Designing a minibinder against a CHRD domain-containing protein

The target is a CHRD domain-containing protein, with this sequence: MHRMLRLSLLACAALLSAAPLAHAEMIMLKSELKAANEVPPNASTASGAAEASFDTSTKTLTWKVTFSGLSGPPIGAHFHGPSEPGKTAGIVLPFKSPEPPITGAAALTDAQAADLLAGKWYANIHTQANPGGEIRGQMTRQ

The starting binder is: QNEDEELFRIMEEKLKKFMEELKKNPSKDTERDLREMIIEVVLFFQSIPYSEKYQENYDKIWKLVEEANELLREVKRR

Nothing here has been measured in an experiment: all structures and effects on binding are computed predictions.

1. We begin in the binder's third helix, with W to Y at position 62 and N to L at position 69. W62 lies against the target's H80, G90, I91 and H126, while N69 grazes its P131 and G132. In terms of predicted binding, the pair is a large step backward from the starting design, which remains the current lead. The variant cannot be placed reliably on the target. Tyrosine may be too small to cover the tryptophan's patch, though either mutation could be responsible.

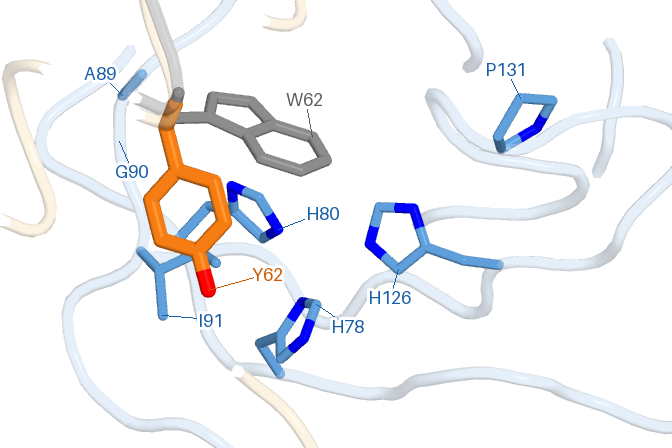
W to Y at position 62, overlaid on the earlier complex, with the old side chain gray, the new one orange and target residues, including H80, I91 and H126, blue. Here and below, any dashes link polar atoms that lie close in one sampled model; the text counts only contacts that most of the models share.

2. In the same helix, take Q to R at position 55 and D to E at position 59. Q55 hydrogen-bonds to the backbone of target I91, and D59 brushes target G90 and I91. According to the prediction, these mutations make the binder worse at holding the target. R55 only skims target Q112, and E59 stays in faint contact with I91, so the lost backbone bond is the likeliest cost.

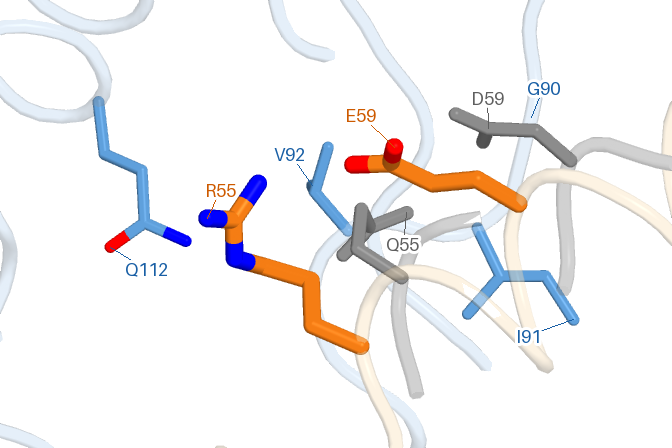
Q to R at position 55 and D to E at position 59, beside target G90, I91, V92 and Q112.

3. Next come L to Y at position 43, in the second helix, and R to S at position 73, in the third. L43 rests on target I75, and R73 on target P40. If this variant is tested, it is expected to come out far behind the current lead. Tyrosine still meets I75, but serine has no lasting contact with the target. Losing P40 may matter, as may the bulkier ring at position 43.

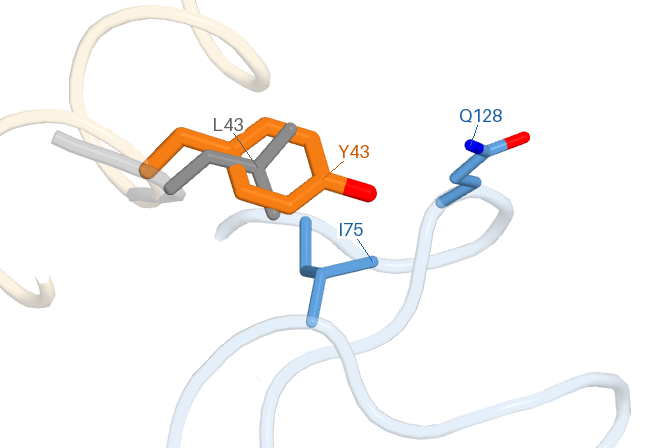
L to Y at position 43, with target I75 and Q128.

4. This variant changes the second helix: V to M at position 42, L to G at position 43 and F to L at position 45. On the target, V42 touches I75 and H126, L43 touches I75, and F45 touches I91. Carrying these mutations, the modelled complex appears far less stable than the current lead. No dependable arrangement emerges. Glycine tends to loosen helices, and the other two mutations reshape a hydrophobic face, so all three could contribute.

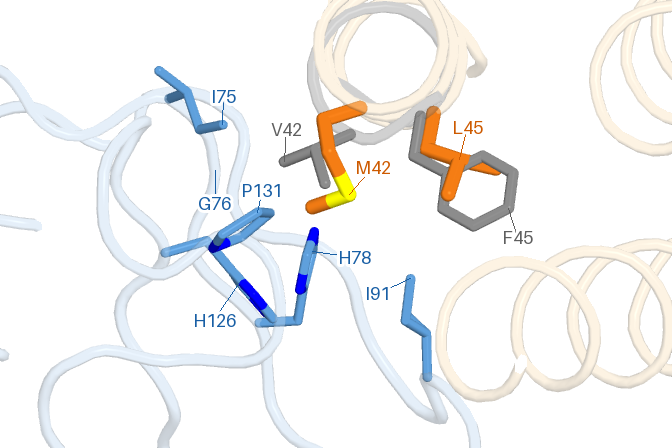
V to M at position 42 and F to L at position 45, near target I75, I91 and H126.

5. Now consider L to E at position 43, F to L at position 45 and E to V at position 66. L43 and F45 cover target I75 and I91 respectively, and E66, in the third helix, hydrogen-bonds to target T88. The predicted consequence is greatly weakened binding. The new contacts are uncertain, but valine's side chain cannot form that bond, and an acid may sit poorly beside I75.

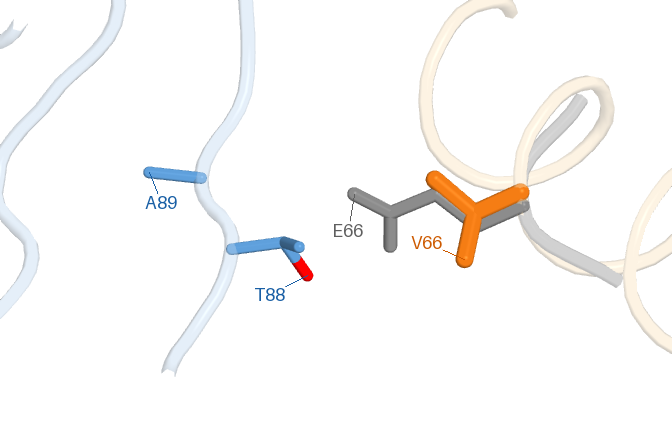
E to V at position 66, overlaid on the earlier complex, with target T88 and A89.

6. Here is a single mutation, V to R at position 42, where the valine nestles against target I75 and H126. Introduced into this binder, arginine is a major setback for predicted binding. The binder finds no convincing position on the target. The likely reason is that a site suited to a small hydrophobic group has little room for a long, charged one.

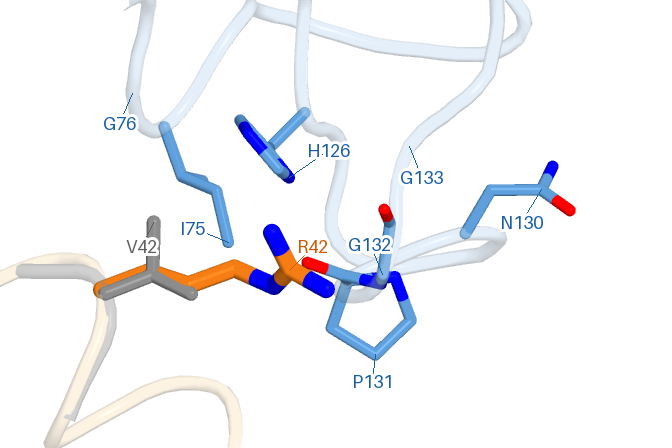
V to R at position 42, overlaid on the earlier complex, among target I75, H126 and P131.

7. We turn to Q to M at position 1 and L to K at position 43. Q1, at the binder's tip, has no regular partner on the target, and L43 lies on target I75. In terms of predicted binding, the pair is an improvement, and this variant becomes the current lead. M1 also makes no lasting contact, while K43 keeps I75. Lysine's hydrocarbon stem can plausibly stand in for leucine while its charge stays in water, though we cannot separate the two mutations.

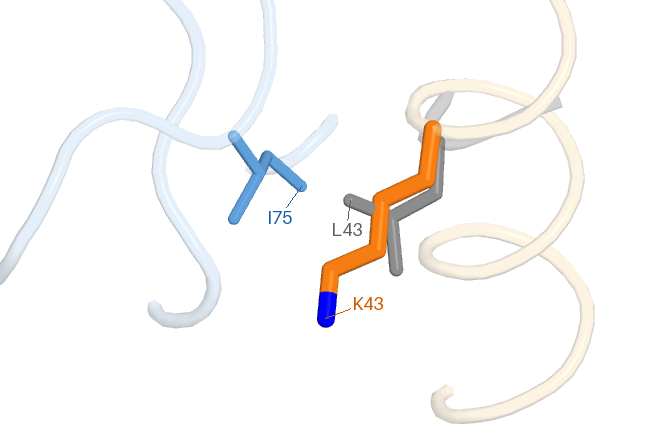
L to K at position 43, beside target I75.

8. On that background come Y to N at position 50 and E to H at position 66. Y50, in the loop between the second and third helices, lies against target L93 and P94 and hydrogen-bonds to target Q112 and the V92 backbone. E66 bonds to target T88. According to the prediction, the pair makes the binder much worse at holding the target. There is no trustworthy structure to inspect, but losing the aromatic ring, disturbing the T88 bond, or both could explain it.

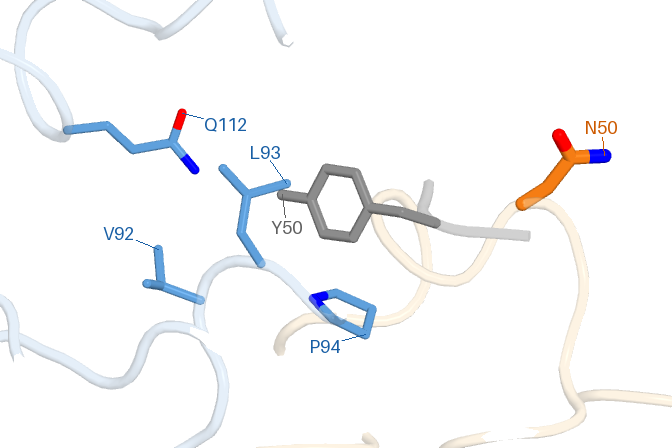
Y to N at position 50, with target V92, L93, P94 and Q112.

9. This variant combines I to V at position 38, D to Y at position 59 and R to F at position 73. I38, in the second helix, meets target P131; D59 lightly touches target G90 and I91; and R73 leans on target P40. If it is tested, the prediction is that it falls far behind the current lead. Yet V38 keeps P131, Y59 settles on G90, F73 keeps P40, and binder W62 gains a hydrogen bond to target H80. The contacts do not explain this result.

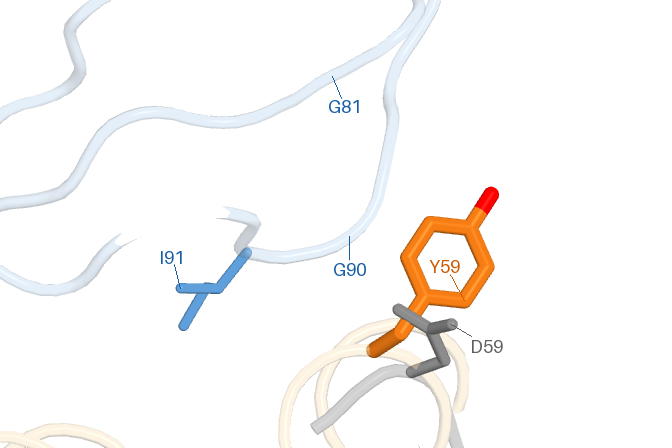
D to Y at position 59, near target G81, G90 and I91.

10. Two amides now become acids: Q to E at position 46 and Q to E at position 55. Q46, in the second helix, sits on target G76 and hydrogen-bonds to target H78 and the backbone of A77 and F95. Q55 bonds to the backbone of target I91. Carrying both mutations, the computed complex appears much less stable than the current lead. Its geometry is unresolved. Glutamate cannot donate hydrogen bonds as glutamine does, and its charge may be unwelcome near backbone carbonyls.

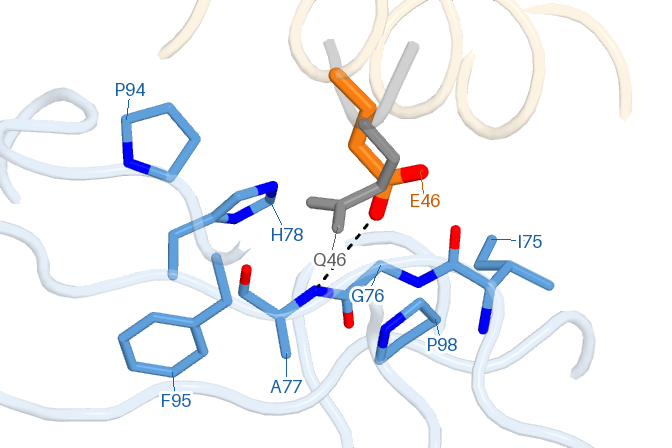
Q to E at position 46, with target G76, A77, H78 and F95.

11. Next are F to V at position 45, Q to W at position 46 and R to W at position 73. On the target, F45 contacts I91, Q46 bonds to A77, H78 and F95, and R73 contacts P40. The computed consequence is sharply weakened binding. With no clear placement, we can only suspect that tryptophan crowds the target's backbone at position 46, or that valine leaves I91 uncovered.

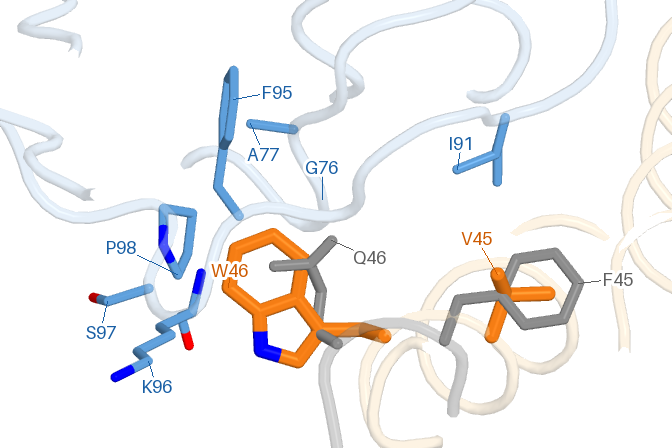
Q to W at position 46 and F to V at position 45, near target G76, A77, I91 and F95.

12. Back in the third helix, we have Q to D at position 55 and Y to E at position 58. Q55 bonds to the backbone of target I91, and Y58 just reaches target I91 and P94. Introduced into this binder, the pair is predicted to be a severe setback for binding. How the variant would sit is unclear. Aspartate probably cannot reproduce the glutamine's bond, and two acids seem a poor match for this nonpolar stretch.

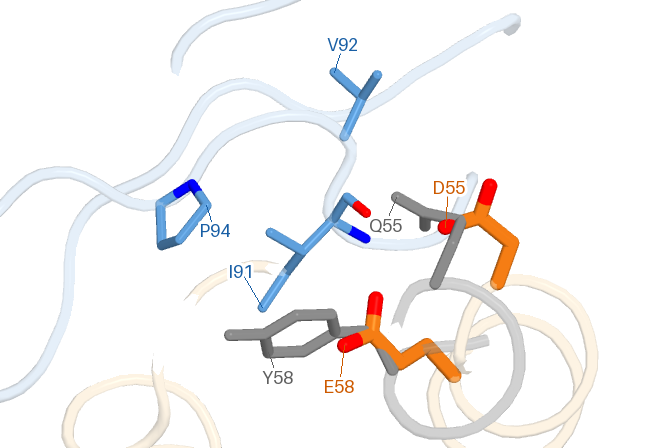
Y to E at position 58 and Q to D at position 55, beside target I91, V92 and P94.

13. Y to F at position 50 removes just a hydroxyl. The tyrosine touches target L93 and P94 and bonds to target Q112 and the V92 backbone. In terms of predicted binding, this is neither a gain nor a loss, and the current lead keeps its tyrosine. F50 retains only P94, and binder W62 loses a contact with target G132. The hydroxyl's bonds apparently add little, perhaps because water can satisfy the same groups.

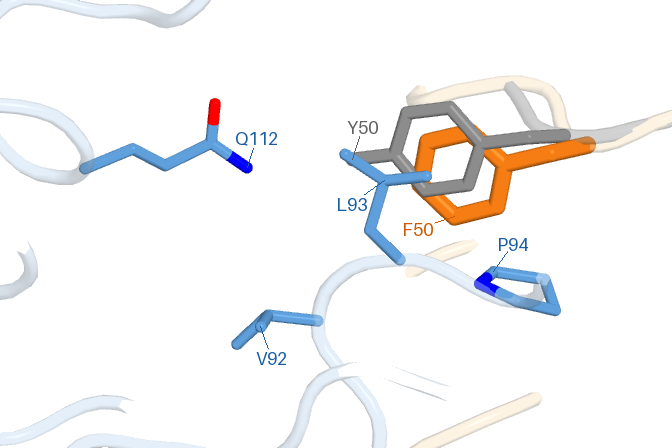
Y to F at position 50, with target V92, L93, P94 and Q112.

14. Now take I to Q at position 39, Q to N at position 46 and Y to H at position 50. I39, in the second helix, presses on target I75, Q128 and P131; Q46 bonds to target A77, H78 and F95; and Y50 covers target L93 and P94. According to the prediction, these mutations make the binder far worse at holding the target. No credible complex results. Making positions 39 and 50 more polar may remove useful hydrophobic surface, though the shorter amide at 46 could also matter.

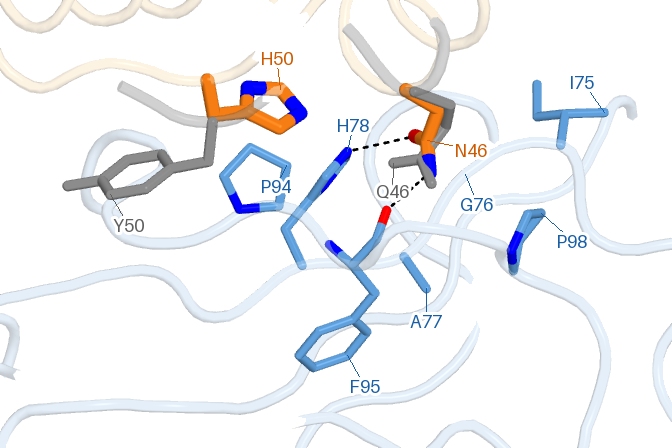
Q to N at position 46 and Y to H at position 50, near target A77, H78, P94 and F95.

15. This variant has only K to Q at position 43, where the lysine lies along target I75. If it is tested, it is expected to come out behind the current lead. Glutamine makes only glancing contact with I75. That suggests lysine's longer nonpolar stem is useful here, and its positive charge may help too.

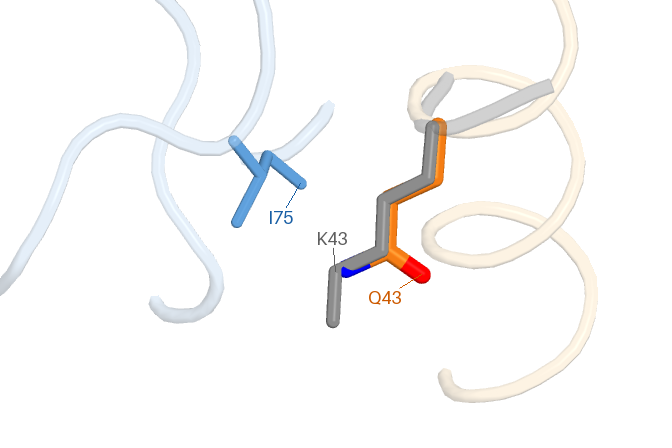
K to Q at position 43, beside target I75.

16. Earlier in the second helix comes R to H at position 35, where the arginine has no persistent contact with the target. Carrying this mutation, the modelled complex appears more stable than the current lead, and the variant takes its place. H35 hydrogen-bonds to the backbone of target Q128 and rests against target P131. A compact ring probably settles here more readily than a long, flexible arginine.

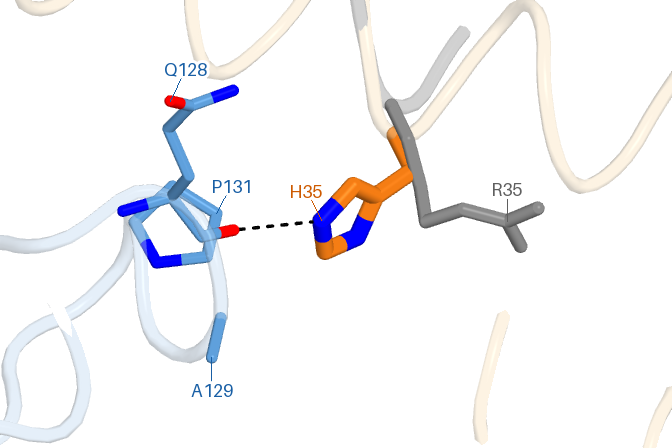
R to H at position 35, with target Q128, A129 and P131.

17. Consider E to K at position 36, Q to A at position 46 and Y to F at position 50. E36, in the second helix, has no consistent target partner. Q46 bonds to target A77, H78 and F95, and Y50 now touches target L93 and P94 and bonds to Q112. Introduced into this binder, the trio is an improvement for predicted binding, and all three mutations are kept. K36 has no regular partner either, A46 grazes target F95 and K96, and F50 lies on target L93 and A106. Binder E52 and Y58 gain close contact with target T109 and I91 respectively, while binder W62 loses target G132. Since phenylalanine alone is neutral in variant 13, the small alanine may let this region settle differently, but no single mutation can take the credit.

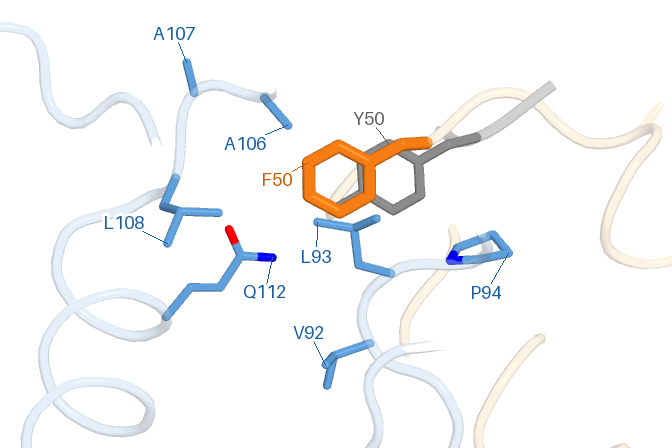
Y to F at position 50, near target L93, P94, A106 and Q112.

The best design overall is variant 17, which is predicted to bind far better than the start, with a confidently modelled interface. It carries Q to M at position 1, R to H at position 35, E to K at position 36, L to K at position 43, Q to A at position 46 and Y to F at position 50.

Its sequence is: MNEDEELFRIMEEKLKKFMEELKKNPSKDTERDLHKMIIEVVKFFASIPFSEKYQENYDKIWKLVEEANELLREVKRR

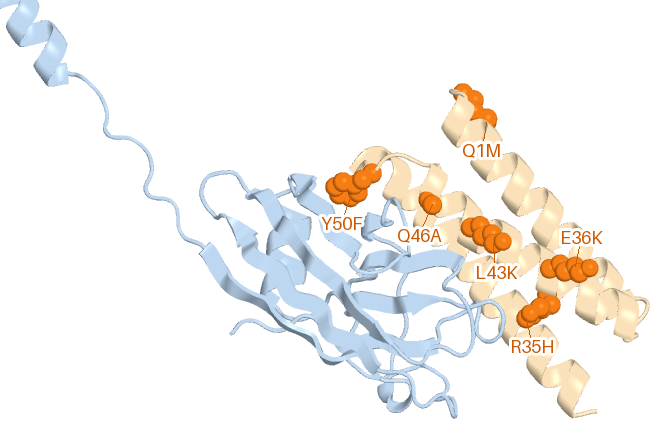
The whole final complex, with the target pale blue, the binder pale orange and the side chains that differ from the start as orange spheres.

So what does this target want? Along the binder's second helix, the predictions favor histidine at 35 for target Q128 and P131, compact hydrophobic residues at 38, 39 and 42 for the target's I75, H126 and P131 patch, and lysine at 43 over I75. Around target I91, they favor keeping the binder's aromatic F45, Y58 and W62, along with the backbone bond from Q55. Binder E66 and R73 extend the interface to target T88 and P40. Many of these positions change only in combination, so their individual importance is an inference.

The predictions also favor a hydrophobic ring at 50, with or without a hydroxyl, and accept alanine at 46 alongside K36 and F50, so not every hydrogen bond needs preserving. They argue directly against arginine at 42 and glutamine at 43. Less directly, they argue against acids at 46, 55 and 58, great bulk at 46, and smaller replacements for the rings at 45, 50 and 62.